# A helical minibinder against a glutathione S-transferase

The target, a glutathione S-transferase from the NPAAA clade: MEFFLYDGERQERAIKESLETLRVIENQSGLSEKMFISGNTIGLADIALGWVAHILPVMEEIVGVKFITIDAFPNLHSWMKNFLEIPAVKDNLPPHELLVEYYREKRKVFLAMAFHHHHHH

The starting binder: MSRDAKEILKEIIDALEEEAEELERKSDRDDEVDTEILIIELFLKQLEDMLIDIDSDDDDMSEEEKWMVAYFARYFQDFQDLKRRRERRRRR

Modelled complex:
């Protein structure tokens, strides 16, 4: 996510864009009336968002922002809790502390390289 | 692992693309369906960028890439099994 890899004005713009996307999901996914995005059982959209839901708190900790709070995103907050408590999910995701160590180092390297675009040749 | 992981990643991308296409074909697309499509397409972009990075690097997968592949491989089989059960019930 761009808010994680940049700082300054670009980071602020990426934060705004991320919040707008989360707002769309919060208001239009129907989670106020169903347990998961796909309905009563998880589907591919839940699995896709579930990776983001596990990684996002790690990135929030490193950057010092909070996106998903119960006050701002009650439906997403509830969904995250329900999804991440599924035993098969918990057993297959890396621990939070390991992710913080990894992503903190990744961000340092990226900022030191000062790359703006993904042009690899 | 990186050879198996790359093929698994391609299969996950194909499954997500097919799901998005099925959702796009719904005659009664509402905000909920449009939001499902949004989530899938955002994640497809991330996976496609990862596949490009794997192809352009020296075949070493990052820890992030390994974690994502393991995560999705776990659930990909469950999704296909559920889809097959739905198809059997329709035939009856």
């Amino acid at each position: 996510m761009e808010f994680f890899l940049y700082d300054g004005e670009r980071q602020e713009r990426a934060i705004k864009e991320s919040l707008e996307t989360l707002r769309v999901i919060e208001n239009q996914s129907g989670l106020s009336e169903k347990m998961f995005i796909s309905g009563n059982t998880i589907g591919l959209a839940d699995i896709a968002l579930g990776w983001v839901a596990h990684i996002l708190p790690v990135m929030e900790e490193i950057v010092g922002v909070k996106f998903i709070t119960i006050d701002a995103f009650p439906n997403l907050h509830s969904w995250m809790k329900n999804f991440l408590e599924i035993p098969a999910v918990k057993d297959n995701l890396p621990p939070h502390e390991l992710l913080v160590e990894y992503y903190r180092e990744k961000r340092k390297v990226f900022l030191a390289m000062a790359f703006h675009h993904h042009h690899h040749h | 692992m990186s050879r198996d992981a790359k093929e698994i990643l391609k299969e996950i991308i194909d499954a997500l693309e097919e799901e998005a296409e099925e959702l796009e074909r719904k005659s009664d697309r509402d905000d909920e369906v449009d939001t499902e499509i949004l989530i899938i397409e955002l994640f497809l972009k991330q996976l496609e960028d990862m596949l490009i990075d794997i192809d352009s690097d020296d075949d070493d997968m990052s820890e992030e890439e390994k974690w994502m592949v393991a995560y999705f491989a776990r659930y990909f089989q469950d999704f296909q099994d559920l889809k097959r059960r739905r198809e059997r019930r329709r035939r009856r």

The site was largely helical and nonpolar. Binder helix 2 lay against the target's Ile25, Ile37, Ala45 and Leu49, helix 3 covered its Ile47, Trp51 and Tyr102, and helix 1 touched its Leu44. Every structure and every judgment of binding here was computed, not measured. Each mutant was built on the incumbent, the best design so far, and compared with it.

## Helix 3 and the Trp51 surface

D53E+Y71A+F72L: probably a far better binder. Glu53, longer than aspartate, reached a salt bridge with the target's Lys106. Binder Tyr71 had hydrogen-bonded to the backbone of target Ile47 and Trp51, whereas Ala71 simply touched Pro94. Leu72 met target Trp51, where Phe72 had met Ile47 and Ala48. Binder Tyr75 now made the backbone bonds, suggesting that smaller neighbours let it settle in. The mutations could not be credited separately, and all were carried forward.

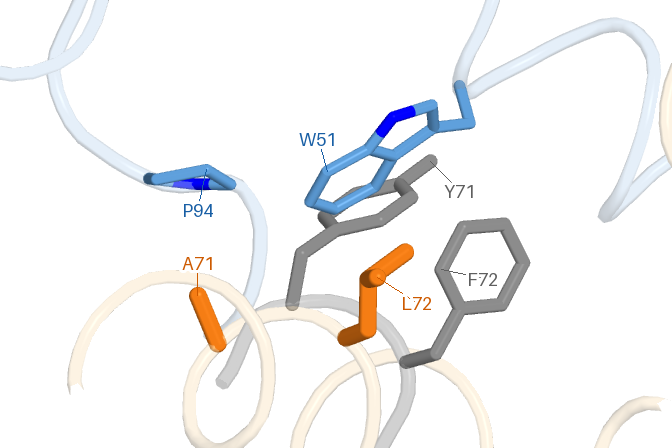
Y71A and F72L near target Trp51 and Pro94, with the old binder laid onto the new pose; old side chains are gray, new ones orange and target residues blue. Here and below, any dashes link polar atoms that lie close in one sampled model; the description keeps to bonds found in a majority of the models.

Following R74H, the complex showed greatly impaired predicted binding. Histidine rested against the target's Asn92, as arginine had, but neighbouring binder Tyr75 lost both backbone hydrogen bonds. That indirect loss may explain the cost.

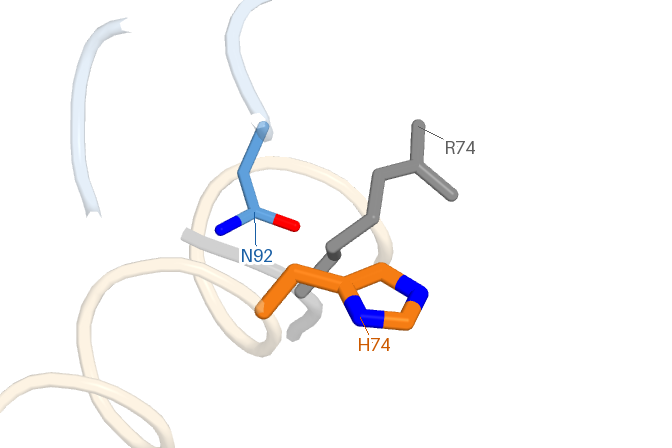
R74H beside target Asn92.

L38I+Q46L+Y75W left the binder weaker in the prediction. Ile38 only grazed the target's Val24, which leucine had contacted steadily, and position 46 remained marginal. Trp75 reached target Gly50, Phe83 and Val89 and bonded to the Asn92 backbone, but gave up tyrosine's bonds to Ile47 and Trp51. The larger ring may have been a poor exchange for the hydroxyl.

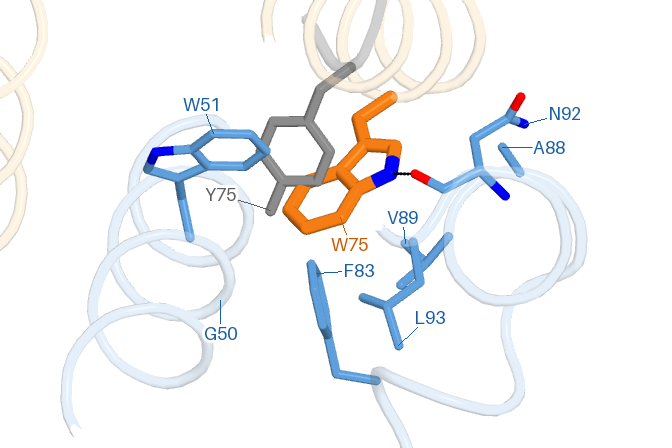
Y75W among target Gly50, Trp51, Phe83, Ala88, Val89, Asn92 and Leu93.

## Along helix 2

For the E19M+L42K+R74N mutant, we expected weaker binding than the incumbent's. Met19 and Lys42 kept their predecessors' partners, target Leu44 and Thr21, and Asn74 hydrogen-bonded to target Asn92. Binder Ile40, however, lost target Ala45. These small shifts identified no culprit.

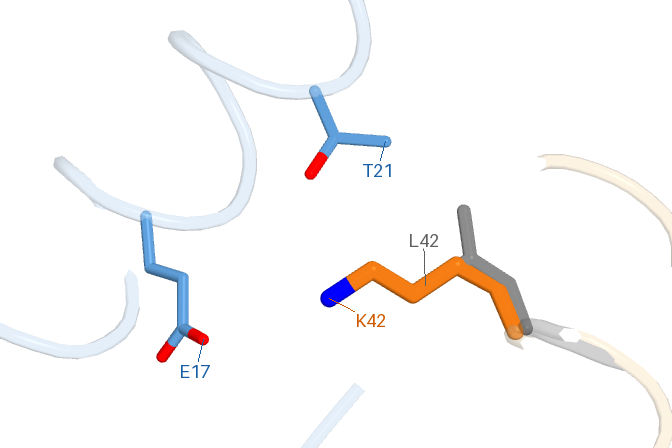
L42K near target Glu17 and Thr21.

E32F: probably a neutral change. Glutamate had formed a salt bridge with the target's Lys34 and a backbone hydrogen bond with Gln28. Phenylalanine lost both but lay against target Gln28, Ser29 and Gly30. Exposed salt bridges compete with water, so this one may have been worth little. The incumbent stayed.

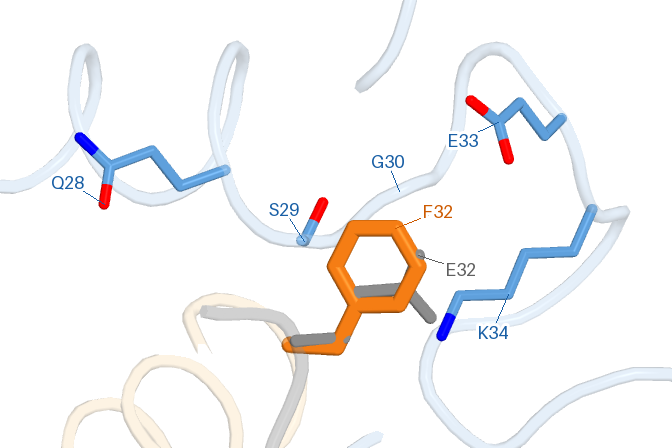
E32F beside target Gln28, Ser29, Gly30, Glu33 and Lys34.

Following I39V+A71N+F76D, modelled binding was severely impaired, and the binder could not be placed with confidence. Its Ile39 had nestled among target Ile25, Ile37, Ala45, Ala48 and Leu49, while Ala71 had touched Pro94 and Phe76 had covered Ile47. Shortening one nonpolar side chain and making two others polar or charged plausibly undermined both helices' footing.

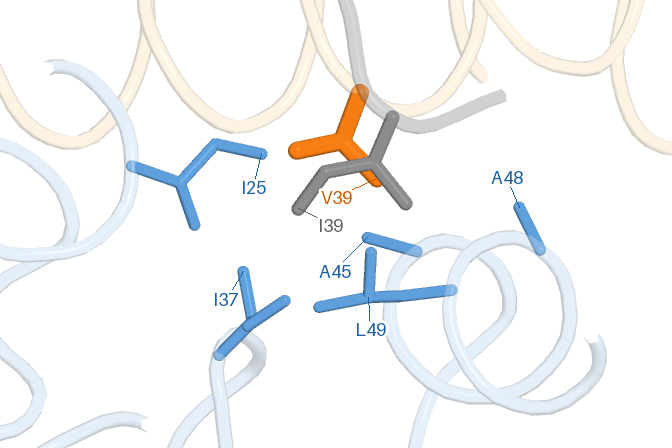
I39V with target Ile25, Ile37, Ala45, Ala48 and Leu49.

Q46W left the binder a weaker one, as modelled. Glutamine, on helix 2, had only brushed the target's Met1 and Val52, whereas tryptophan pressed against Met1 and Trp51. The added contact did not explain the decline; perhaps this edge suited a small polar residue better.

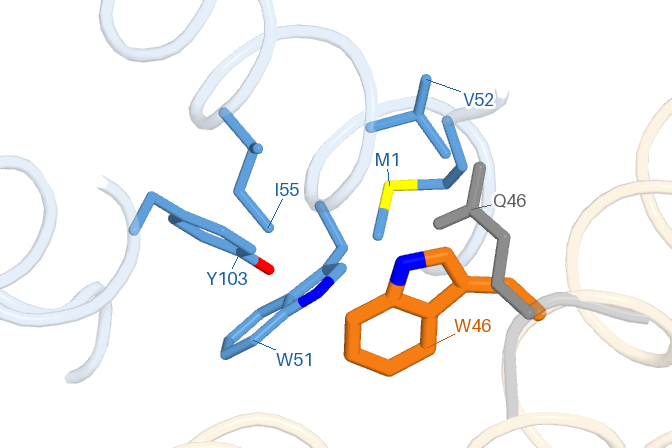
Q46W near target Met1, Trp51, Val52, Ile55 and Tyr103.

## The C-terminal stretch of helix 3

For the F79A+L82D+R88G mutant, we expected stronger binding than the incumbent's. None of the three replaced residues had held a steady target contact in the incumbent. Ala79 now met the target's Ile47, Asp82 skimmed its Ile42, Ile86 and Ala88, and Gly88 stayed clear. Binder Tyr75 gained target Phe83 and Val89, and Met68 gained Leu99, although Ala71 lost Pro94. Shedding bulk may have seated the helix more closely. All three mutations were kept.

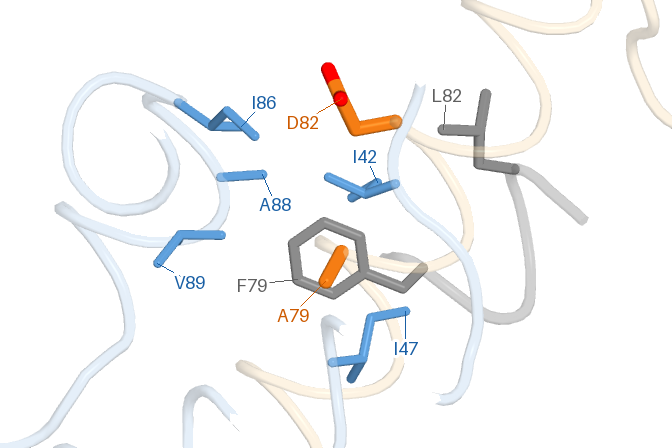
F79A and L82D near target Ile42, Ile47, Ile86, Ala88 and Val89.

D78L: probably a far worse binder. Aspartate had hydrogen-bonded to the target's Asn92; leucine could not, and met Ile42 and Ala88 instead. On binder helix 2, Leu38, Leu42 and Phe43 each lost a contact, suggesting that this polar link had helped position the whole binder.

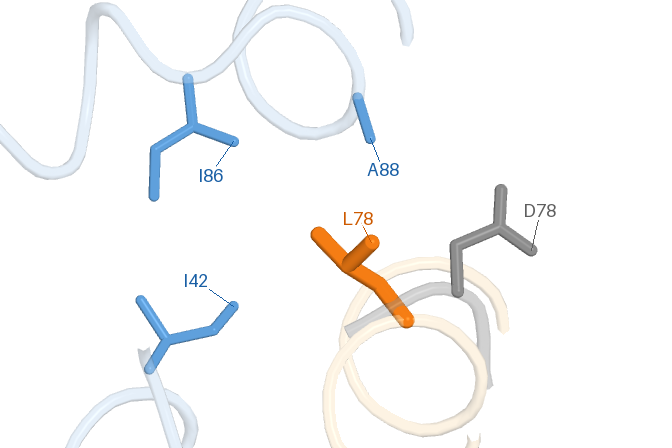
D78L near target Ile42, Ile86 and Ala88, with the old binder laid onto the new pose.

Following R86N, the complex showed essentially unchanged predicted binding. Arginine had leaned on the target's Thr41, which the shorter asparagine scarcely reached. That peripheral contact seemed dispensable, and the mutation was not adopted.

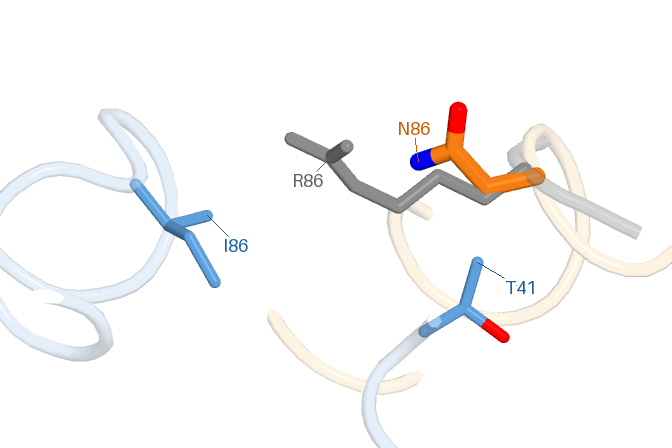
R86N near target Thr41 and Ile86.

A15I+E36K+Y75H left the binder much weaker by prediction. Ile15 firmed up alanine's faint contact with the target's Leu44, and Lys36 kept glutamate's partners, Ile37 and Ala45. His75 retained the backbone bond to target Ile47 but lost Trp51, Asn92 and Leu93, while binder Ile39 and Ile40 each lost a contact. An underfilled pocket at 75 was a plausible cause, though the charge reversal at 36 could have contributed.

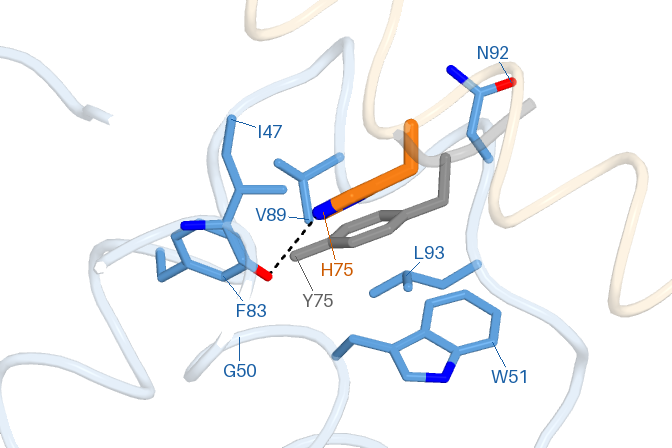
Y75H among target Ile47, Gly50, Trp51, Phe83, Val89, Asn92 and Leu93.

For the K83A mutant, we expected binding to be stronger than the incumbent's. Lysine had lain against the target's Ile42 and Gly43; alanine kept only Ile42. A helix-favoring methyl group probably suited this uncharged loop surface better than a long, charged side chain. This mutant became the incumbent.

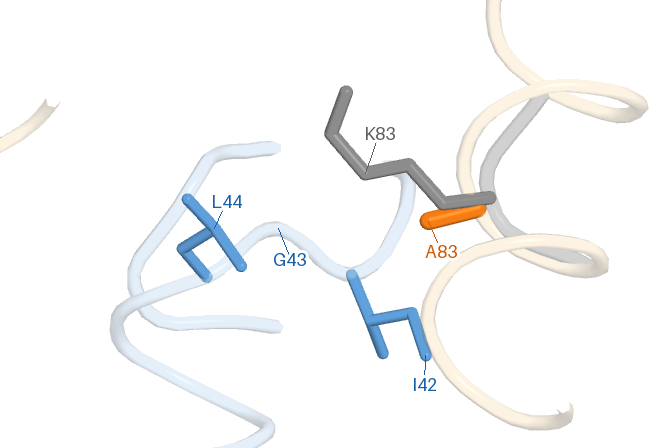
K83A beside target Ile42, Gly43 and Leu44.

## The flanks of the interface

I52R: probably a neutral change. Neither isoleucine nor arginine at this helix 2 position made steady contact with the target, which presumably explained the tolerance. The incumbent stood.

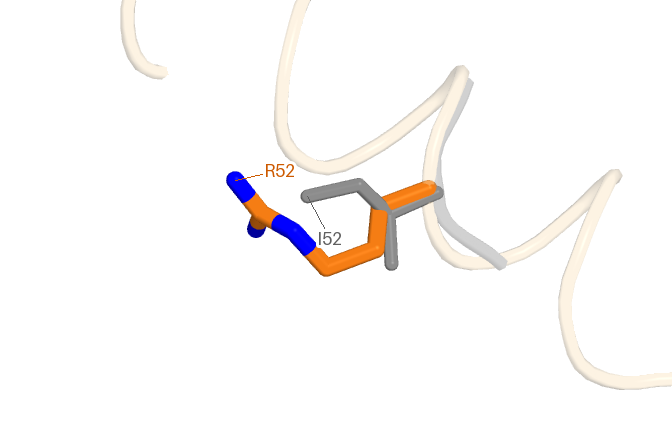
I52R, with no target residue close enough to be drawn.

Following L16W+D31H+L42W, computed binding was impaired. Trp16 reached the target's Leu44 and Ile47 and bonded to the Leu44 backbone, where leucine had made no steady contact. His31 kept aspartate's partner, target Gln28. Trp42 spread from target Thr21 to Ser18, Leu22, Ile25 and Val52. These gains left the decline unexplained, though two large rings may have been hard to accommodate.

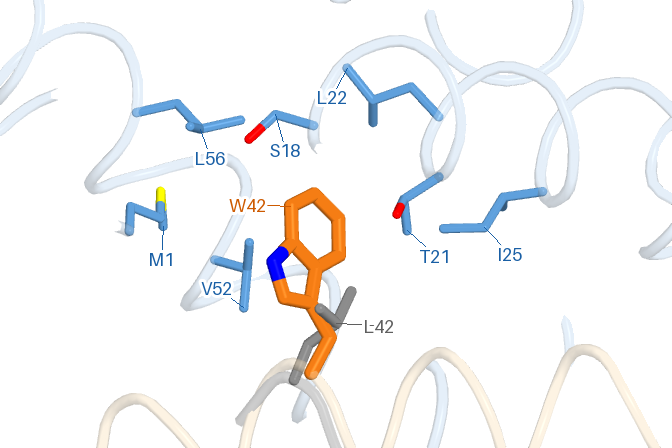
L42W among target Met1, Ser18, Thr21, Leu22, Ile25, Val52 and Leu56.

E36L+L72I+A79Y left the binder a far weaker one in the model. Leu36 held the target's Ile37 and Ala45 more loosely than glutamate had, Ile72 lost leucine's contact with Trp51, and Tyr79 met Gly43 and Leu44 instead of Ile47. Binder Ile39 also lost target Ile37 and Ala45. Restored bulk at 79 may have shifted the binder, but no mutation was tested alone.

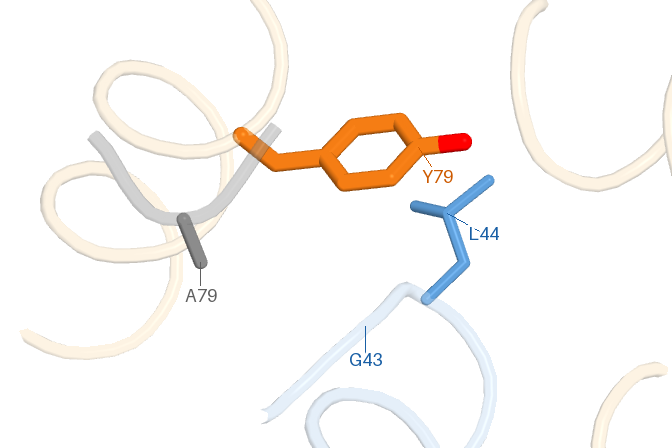
A79Y near target Gly43 and Leu44, with the old binder laid onto the new pose.

For the E32L+Q46W+D82W mutant, we expected binding to fall below the incumbent's. Leu32 lost the salt bridge to target Lys34, keeping only Ser29. Trp46 engaged target Met1, Val52, Ile55 and Met59, and Trp82 turned aspartate's glancing contacts with Ile42, Ile86 and Ala88 into steady ones. Binder Ile39 lost target Ala48. Q46W, already unfavorable alone, was a reasonable suspect.

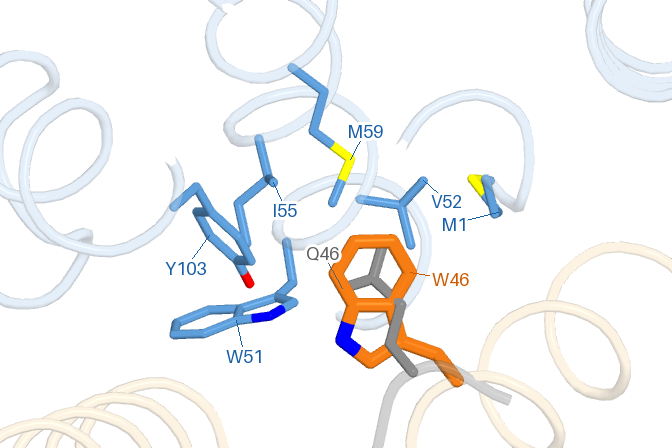
Q46W among target Met1, Trp51, Val52, Ile55, Met59 and Tyr103.

## What the target wants from a binder

The best design carried D53E+Y71A+F72L+F79A+L82D+R88G+K83A. Its interface was modelled with confidence, and it was predicted to bind far better than the start.

Its sequence: MSRDAKEILKEIIDALEEEAEELERKSDRDDEVDTEILIIELFLKQLEDMLIEIDSDDDDMSEEEKWMVAALARYFQDAQDDARRREGRRRR

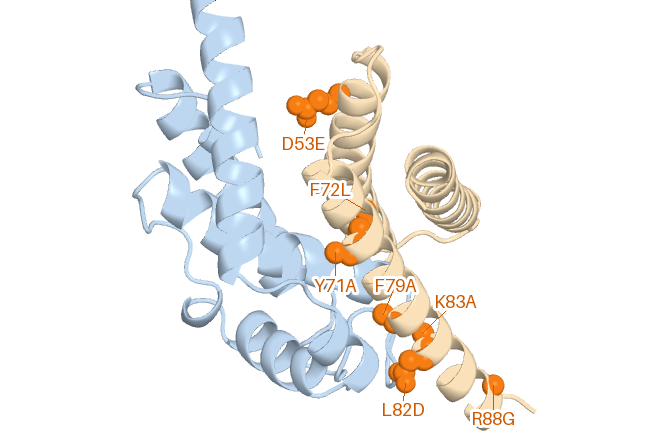
The whole final complex, with the target pale blue, the binder pale orange and side chains that differ from the start as orange spheres.

The predictions favored a nonpolar core on two binder helices. On helix 2, Ile39 filled the patch around target Ile25 and Leu49, and Phe43 covered Ala48 and Trp51. On helix 3, Trp67, Met68, Leu72 and Phe76 spanned the target from Leu99 across Trp51 to Ile47. Binder Tyr75 combined aromatic packing with backbone hydrogen bonds, and Asp78 supplied a polar partner for target Asn92. Arginine was preferred to histidine at 74, and binder Glu53 paired with target Lys106.

The predictions also favored alanine at binder positions 71, 79 and 83, though only the last was isolated, and they tolerated the changes tried singly at 32, 52 and 86. They argued against tryptophan at 46, leucine at 78 and, on evidence from combined mutations, replacing Tyr75 or putting polar groups into the core. Extra bulk at the flanks repeatedly added contacts without improving predicted binding.